User: The target is a minimal CRISPR polymerase domain-containing protein from Nocardioides marmoriginsengisoli, possibly just one domain of it.

Target sequence: MTMPDRQGWVAIADGDEVGALLDTFATVNDLDGLVRTSRQIDSDREHLSRWFIDLGATVALTVADTVIASGGGEPPGAAQYPSFDPTWSVGVGVDIAGARAALAVAKALGRNRVIDGRRWQVD

Starting minibinder, 91 residues: SKLSKEEFKEVMAQLMEALERRADGDDEEDDKEEIDELVAMLENSEIVQKSNDEMRRLLKAMKVLMGLPPEMQREAWQIIYHLLLEAVDAQ

Computed backbone of the complex, before any changes:
Amino acid sequence: MTMPDRQGWVAIADGDEVGALLDTFATVNDLDGLVRTSRQIDSDREHLSRWFIDLGATVALTVADTVIASGGGEPPGAAQYPSFDPTWSVGVGVDIAGARAALAVAKALGRNRVIDGRRWQVD
Amino acid sequence: SKLSKEEFKEVMAQLMEALERRADGDDEEDDKEEIDELVAMLENSEIVQKSNDEMRRLLKAMKVLMGLPPEMQREAWQIIYHLLLEAVDAQ
């Protein structure tokens, strides 16, 4: 158990159905589509990482279609997140485990959304 | 069937208890049958039938999350449970 600050958040952002999208191009042997889509995902990931950094957050991980960030104070509201195509889903928690659970909820509810579970992760 | 808000919340509490027992792993098939029955009872209630799609999505999500590792399930279900409570109270 960590000794949490009284304020703080972790966000895990994940590109929606990226594997399925890339598999669609692979199925029809469309290598140009694969490359363009992969580059778009990379560009969006870099955009999101910079957006977090510009807000004063720390970006702990960027890989493939995932960004993990942390910060103090209040996390960004859902409406503040940049919009992408393909869309992304975000889970916010008091720690990584809480953020993973919130992200799973976002995906189960239909993706393309931000779920902040912190209200129910502190006693 | 026709459930009051209070009865709906009681069924939700029973559902959460069943989900937690299944996550503990002793009798997963019997608990799954109970979970399916409780979810159906909620889905078929007038509260859900007369709602927008939000409550249906929340109930479907509870079942989808049964596929997660047990430690993630409990926290994810707590989030959805409270979202459902807010939606019921907004009715």
């Amino acid at each position: 158990m960590t000794m949490p600050d009284r304020q703080g958040w972790v966000a895990i952002a994940d590109g929606d159905e990226v594997g399925a999208l890339l598999d669609t191009f692979a199925t029809v042997n469309d290598l140009d589509g694969l490359v363009r889509t992969s580059r778009q995902i990379d560009s969006d990931r870099e955009h999101l990482s910079r957006w977090f950094i510009d807000l004063g957050a720390t970006v702990a991980l960027t890989v493939a279609d995932t960004v993990i960030a942390s910060g103090g104070g209040e996390p960004p509201g859902a409406a503040q997140y940049p919009s992408f195509d393909p869309t992304w889903s975000v889970g916010v928690g008091v720690d990584i485990a809480g953020a993973r659970a919130a992200l799973a909820v976002a995906k189960a509810l239909g993706r393309n959304r931000v779920i902040d579970g912190r209200r129910w992760q502190v006693d | 069937s026709k459930l009051s808000k209070e009865e709906f919340k009681e069924v939700m509490a029973q559902l959460m208890e069943a989900l937690e027992r299944r996550a503990d792993g002793d009798d997963e098939e019997d608990d799954k049958e109970e979970i399916d029955e409780l979810v159906a009872m909620l889905e078929n209630s007038e509260i859900v039938q007369k709602s927008n799609d939000e409550m249906r999505r929340l109930l479907k999500a509870m079942k989808v999350l049964m596929g997660l590792p047990p430690e993630m399930q409990r926290e994810a279900w707590q989030i959805i449970y409270h979202l459902l409570l807010e939606a019921v109270d907004a009715q």

What is the site like?

Expert: It centres on a target helix with a hydrophobic face of A101, A104, V105, A108 and L109. Nearby lie the target's W120 and the positively charged R100, R113 and R119. The binder approaches with helices 4 and 5 and their connecting loop. Here, residues numbered 95 and above are the target's, and lower ones the binder's. All structures are computed, so every effect on binding is a prediction rather than a measurement.

User: Binder loop residue L65 rests against target A104 and A108, while A76 in helix 5 grazes A101 and V105. Will L65→M/A76→I let the binder engage more strongly?

Expert: No, far less strongly, by prediction. No reliable pose emerges, so contacts cannot explain it. Branched isoleucine may crowd the target helix, or methionine may fit the loop poorly. The starting design remains the current lead.

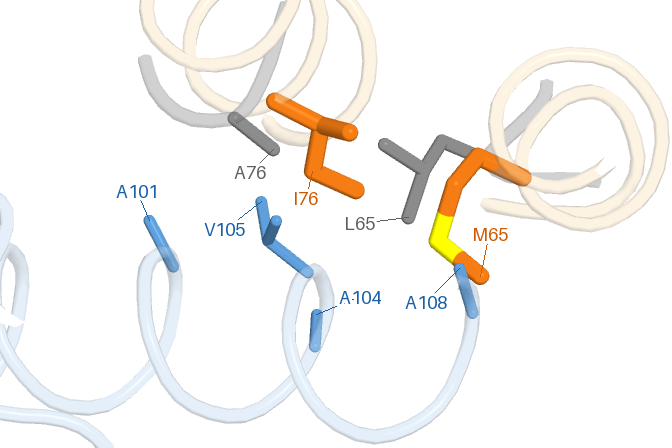
L65→M/A76→I laid onto the earlier pose near target A101, A104, V105 and A108, with old side chains gray, new ones orange and target residues blue. These views use one predicted model apiece and draw its polar contacts as dashes; the discussion ignores those that don't recur across predictions.

User: Neither M66 in the binder's loop nor Q78 in helix 5 keeps contact with the target. Does M66→R/Q78→R bring about stronger binding?

Expert: Yes, stronger binding is predicted, and both changes carry forward. R66 makes no lasting contact, but R78 lies against target W120. Arginine's flat, charged tip suits an aromatic ring, a plausible reason, though neither change is isolated.

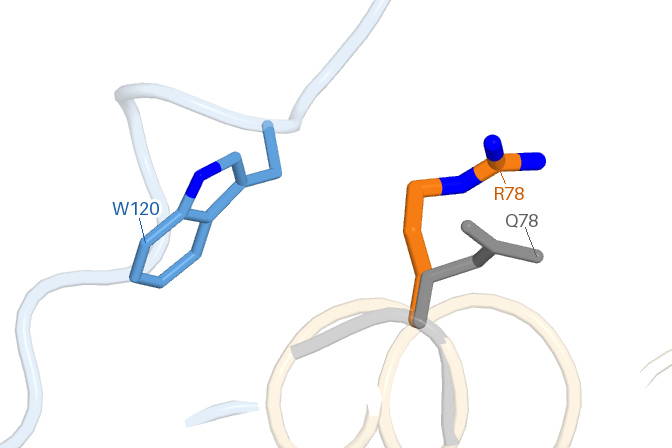
Q78→R beside target W120.

User: In helix 5, E75 skims target A101, W120 and Q121, and I80 sits on V105. What would you anticipate from E75→Y/I80→F?

Expert: A decline in predicted binding, so the current lead stays. Y75 meets target Q121, F80 meets L109 instead of V105, and binder L65 loses A104. Two bulky rings together may keep the binder from settling closely.

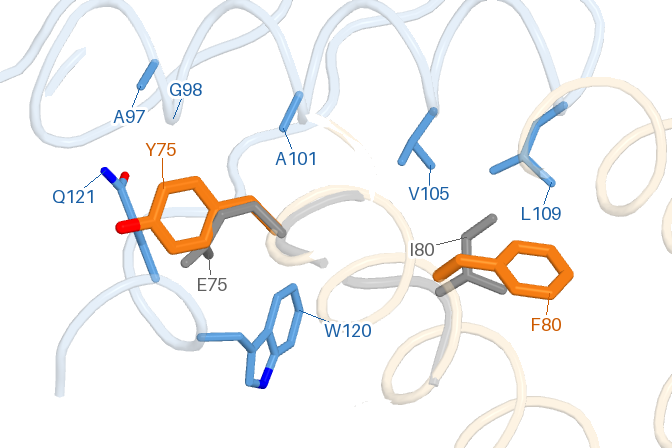
E75→Y/I80→F with target A101, V105, L109, W120 and Q121.

User: A61 in helix 4 nestles against target A108 and L109, and R78 against W120. How would you categorise A61→Y/R78→Q: affinity-enhancing, reducing or neutral?

Expert: Strongly affinity-reducing, as modelled. The pose shifts: Y61 contacts target A104 and A108, binder L65 loses both, and Q78 only brushes W120. Tyrosine probably needs more room than this position offers, and undoing the arginine may add to the cost.

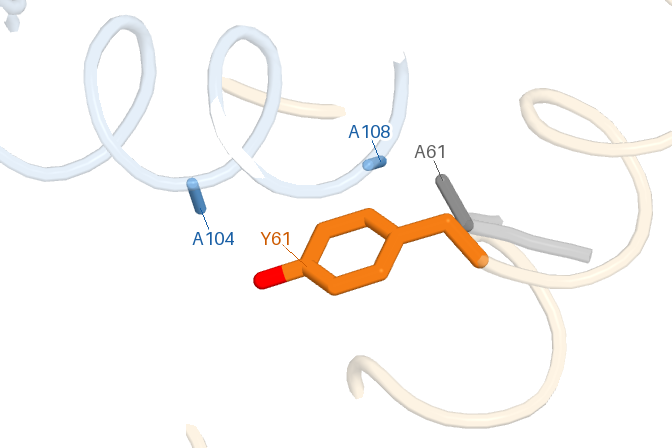
A61→Y near target A104 and A108, with the old binder laid onto the new pose.

User: Also in helix 4, L58 leans on target L109 and V64 just reaches A108. Does L58→V/V64→F damage binding?

Expert: It does; predicted binding suffers greatly. V58 still contacts target L109 and F64 presses against A108, so the contacts do not explain the loss. The large ring may fit awkwardly between the helices.

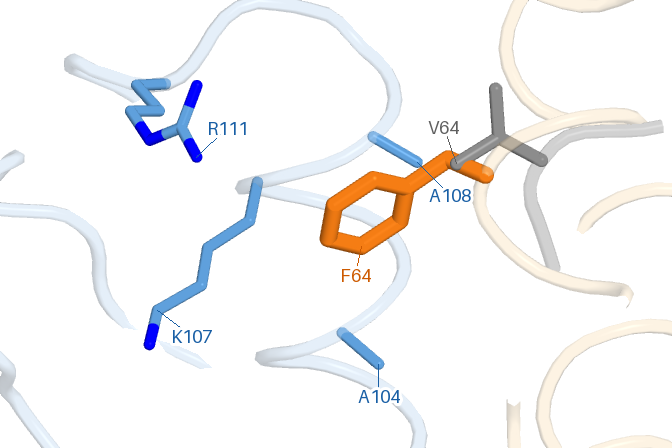
V64→F with target A104, K107, A108 and R111.

User: Return to binder A61, against target A108 and L109, and R78, against W120. Does A61→Y/R78→F gain or lose affinity compared with the current lead?

Expert: It loses a great deal of predicted affinity and yields no dependable pose. Both designs with Y61 fare badly, suggesting crowding, but both also remove R78.

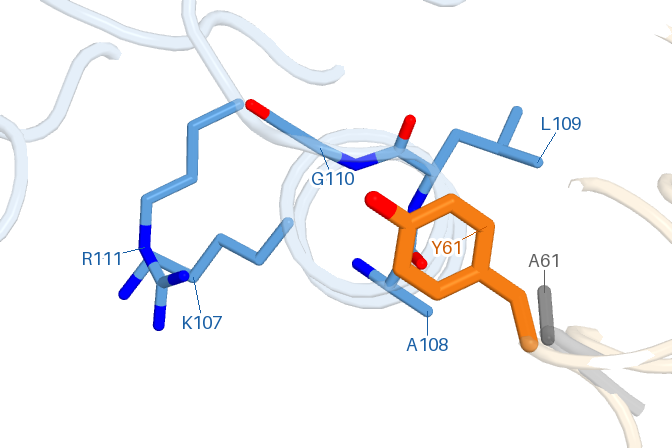
A61→Y laid onto the earlier pose, beside target K107 through R111.

User: In helix 5, M72 lies along target R100, while E75 lightly touches A101, W120 and Q121. Will M72→E/E75→I make the binder engage more strongly?

Expert: Yes, more strongly in the prediction, and this becomes the current lead. E72 contacts target A97 and forms a salt bridge with R100, while I75 covers A97, G98, A101 and Q121. Binder R57 gains a hydrogen bond to the L109 backbone, although A61, L65 and L68 lose packing on A104 or A108. Pairing opposite charges and covering a nonpolar patch could both contribute.

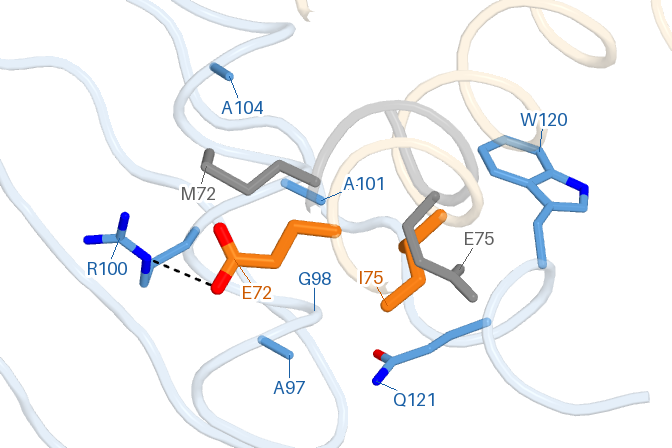
M72→E/E75→I with target A97, G98, R100, A101 and Q121.

User: E46 in helix 3 has no stable target contact, and L83 in helix 5 grazes target V105, L109 and W120. Does E46→N/L83→M produce stronger binding?

Expert: No; computed binding roughly matches the current lead, which stays. M83 settles against target L109, binder L68 regains A104, and N46 remains unengaged. The added packing apparently brings little net benefit in this pair.

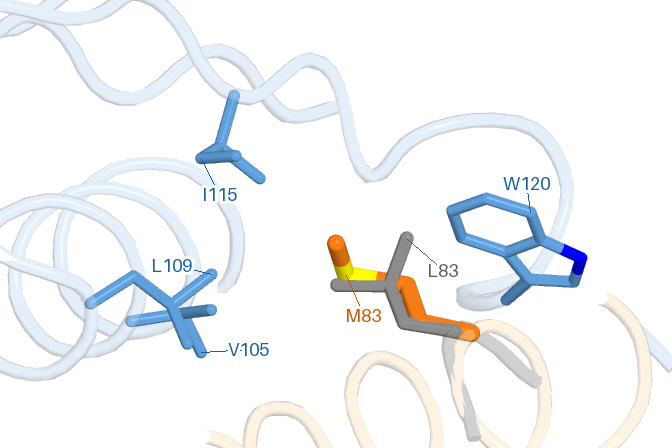
L83→M with target V105, L109, I115 and W120.

User: Binder L58 contacts target L109, and A76 now sits on A101. What would you expect from L58→E/A76→L?

Expert: Essentially no change in predicted binding, so neither is kept. E58 still lies against target L109, and L76 reaches A104 and V105. Position 76 can apparently take a larger residue here, so size alone may not explain the earlier design with isoleucine.

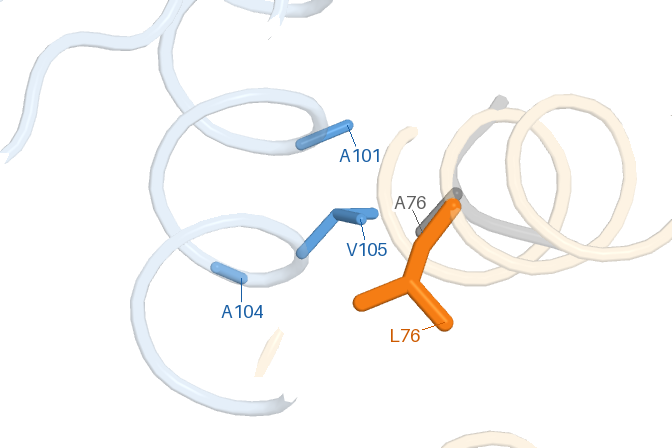
A76→L with target A101, A104 and V105.

User: R57 in helix 4 lies against target L109 and hydrogen-bonds to its backbone, near the like-charged R113. Binder A61 now only skims A108. Is R57→N/A61→K affinity-enhancing, reducing or neutral?

Expert: Affinity-reducing, by prediction. N57 gives up the hold on target L109 and hardly reaches A108, while K61 presses on A108. The lost hydrogen bond, the longer side chain at 61, or both may be responsible.

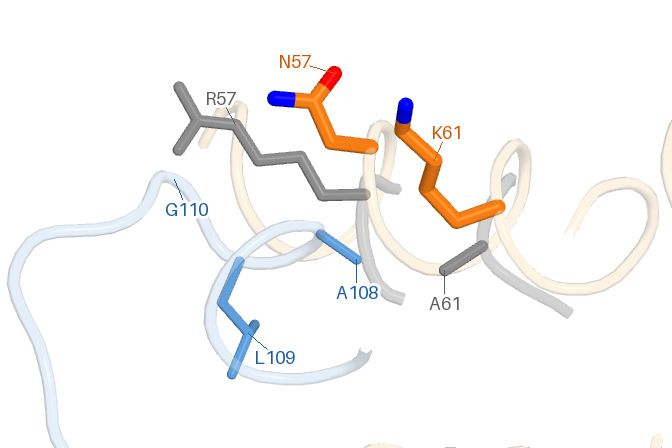
R57→N/A61→K with target A108, L109 and G110.

User: E54 in helix 4 brushes target L109, while E72 contacts A97 and pairs with R100. Does E54→K/E72→D harm binding?

Expert: It does; modelled binding suffers. D72 keeps the salt bridge but loses target A97, K54 has no lasting contact, and binder R57 loses its packing on L109, though some returns at A104 and A108. Glutamate's extra length may matter, but so may the charge reversal at 54.

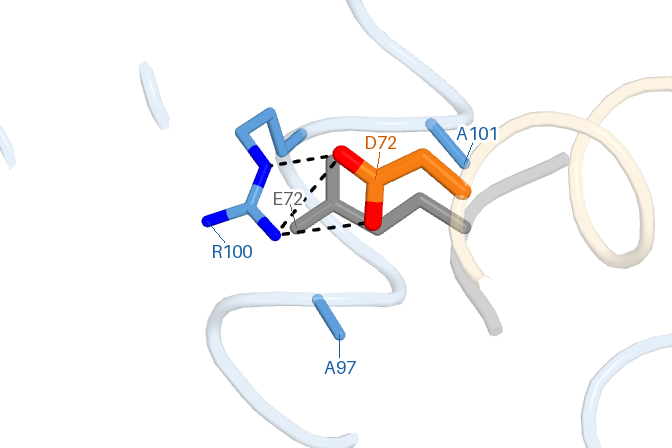
E72→D with target A97, R100 and A101.

User: E71 in helix 5 sits near the target's likewise negative D95, and L83 grazes V105, L109 and W120. Does E71→P/L83→M gain or lose affinity?

Expert: Neither; predicted affinity is about conserved, and the current lead stands. P71 makes no regular contact, M83 meets target L109 and W120, and binder L68 regains A104. Repulsion from D95 seems a minor burden, unless proline brings an offsetting cost.

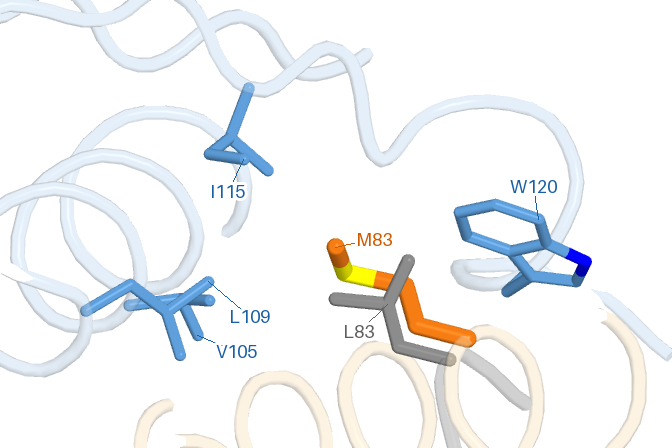
L83→M beside target V105, L109, I115 and W120.

User: R22 in helix 1 keeps no contact with the target, and L83 still only skims V105, L109 and W120. Will R22→L/L83→M let the binder engage more strongly?

Expert: Yes, more strongly as computed, and both changes enter the current lead. M83 fits against target L109, I115 and W120. Binder L68 regains A104, while R57 loses its hydrogen bond. Flexible methionine may suit this hydrophobic cluster, but it gives no clear gain with its other partners. L22 has no lasting target contact and may help indirectly, through the binder's fold.

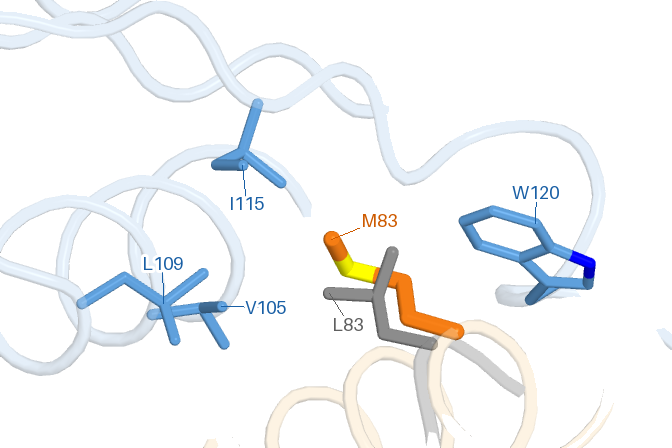
L83→M shown with target V105, L109, I115 and W120.

User: E46 and I47 in helix 3 both lack stable target contacts. Does E46→N/I47→L bring stronger binding than the current lead?

Expert: No; predicted binding is about level, and neither is kept. The new residues do not engage the target either, which probably explains why.

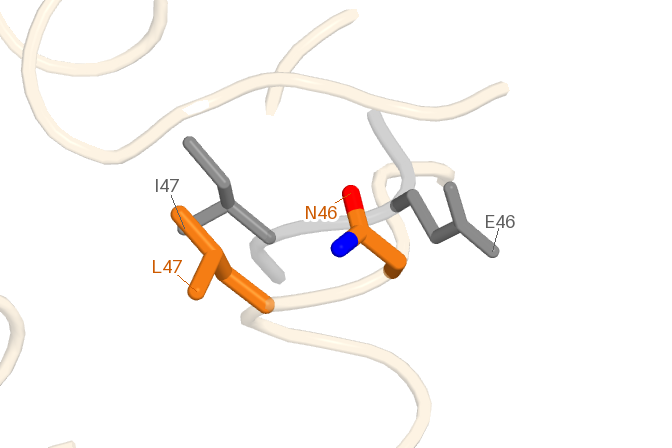
E46→N/I47→L, with no target residue close enough to draw.

User: Binder A61 now rests on target A108, and M83 on L109, I115 and W120. What do you anticipate for A61→E/M83→Q?

Expert: A steep decline in predicted binding. E61 still contacts target A108, but Q83 merely grazes I115, and binder E86 loses its salt bridge with R119. Both changes put polar groups against nonpolar surfaces, where shedding water is probably poorly repaid.

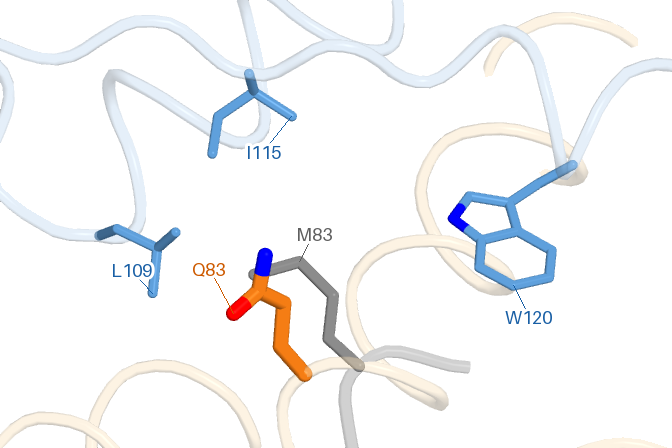
M83→Q with target L109, I115 and W120.

User: Binder I75 covers target A97, G98, A101 and Q121, and R78 lies against W120. How would you categorise the effect of I75→L/R78→E on affinity?

Expert: Affinity-reducing in the prediction. L75 retains only target A97 and E78 leaves W120, although binder I79 picks up A101. Leucine may cover this patch less well despite matching isoleucine in size, and a negative side chain is a poor partner for tryptophan's electron-rich face.

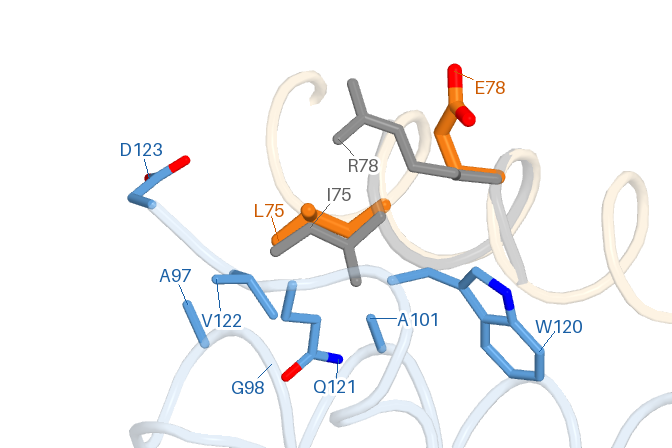
I75→L/R78→E with target A97, G98, A101, W120 and Q121.

User: Binder R57 leans on target L109 near R113, and E72 touches A97 while bridging to R100. Does R57→Y/E72→A damage binding?

Expert: It does; computed binding suffers severely. Y57 only brushes target A108 and L109, and A72 scarcely reaches A97 and A101. Binder P69 now contacts R100 but offers no charge. Losing the salt bridge is a likely cause, though the change at 57 may share the blame.

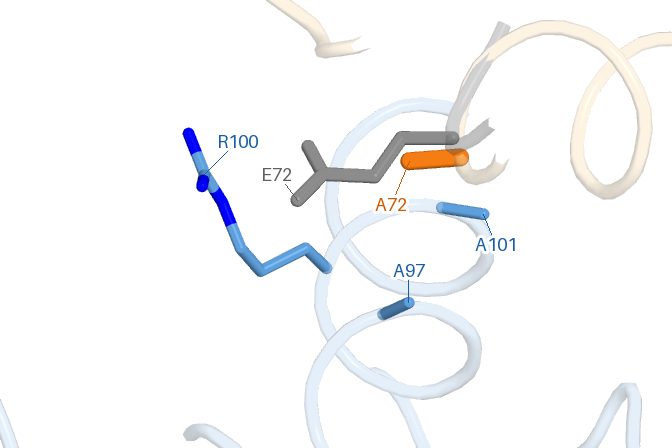
E72→A with target A97, R100 and A101.

User: Binder L58 contacts target L109, and E86 in helix 5 forms a salt bridge with R119. Does L58→M/E86→Y gain or lose affinity?

Expert: Neither; modelled affinity holds about steady, so the current lead remains. M58 keeps target L109, Y86 has no lasting contact, and binder E54 gains a salt bridge with R113. That may compensate, or the R119 bridge may contribute little.

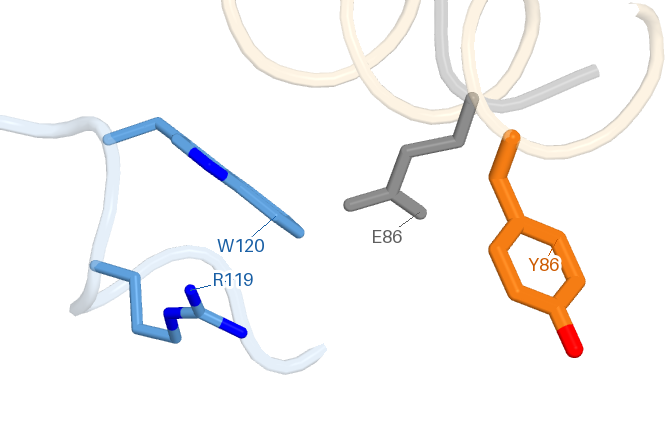
E86→Y with target R119 and W120.

User: Binder L58 rests on target L109, and I75 on A97, G98, A101 and Q121. Will L58→S/I75→F let the binder engage more strongly?

Expert: No, about as strongly, by prediction, so neither is kept. S58 hardly reaches target L109. F75 gives up A97 but spans G98, A101, G117, W120 and Q121, and binder L65 gains A108. A ring seems acceptable at 75, and its wider coverage may offset the smaller serine.

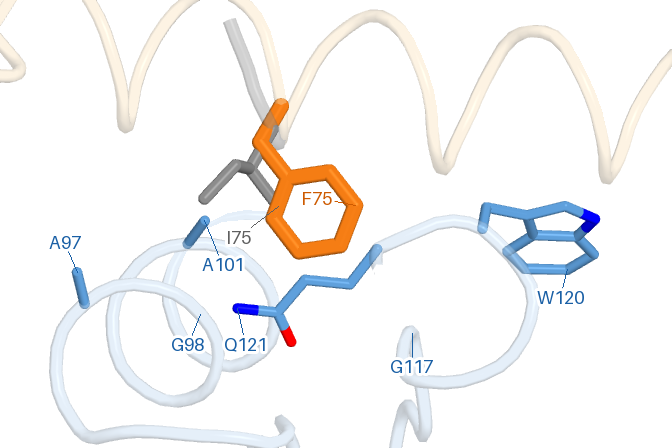
I75→F with target A97, G98, A101, G117, W120 and Q121.

User: Which design is best overall?

Expert: The one carrying R22→L/M66→R/M72→E/E75→I/Q78→R/L83→M. It is predicted to bind far better than the start, with a confidently modelled interface.

Its sequence: SKLSKEEFKEVMAQLMEALERLADGDDEEDDKEEIDELVAMLENSEIVQKSNDEMRRLLKAMKVLRGLPPEEQRIAWRIIYHMLLEAVDAQ

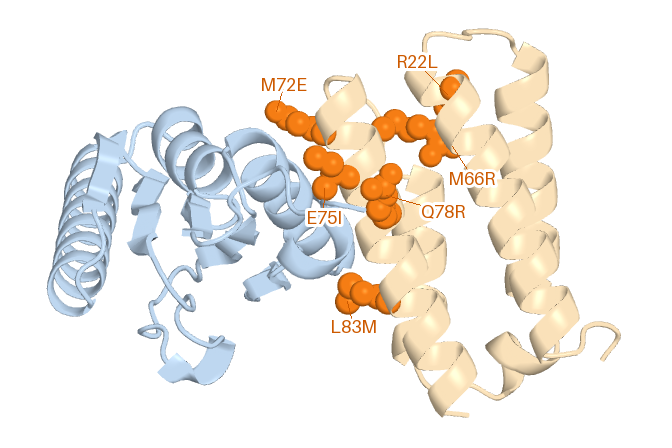
The whole final complex, with the target pale blue, the binder pale orange and side chains that differ from the start as orange spheres.

User: What does this target want from a binder?

Expert: The predictions favor a hydrophobic face on helix 5 with charged partners at its edges, although the changes come in pairs, so individual preferences are inferences. They favor glutamate at binder position 72 for target R100, isoleucine or perhaps phenylalanine at 75 over G98 and A101, and arginine at 78 against W120. Methionine at 83 covers target L109, I115 and W120, with a gain seen only alongside binder L22. Binder I79 and I80 hold target V105, H82 adds to the packing on W120, and the loop's L65 and L68 cover A104.

On helix 4, the predictions favor keeping R57 against target L109 and a small alanine at 61 facing A108. Binder positions 46, 47, 58, 71 and 86 appear more forgiving. The designs to avoid are those that enlarge 61, put phenylalanine at 64 or 80, make 83 polar, shorten E72, or give up the arginines at 57 and 78.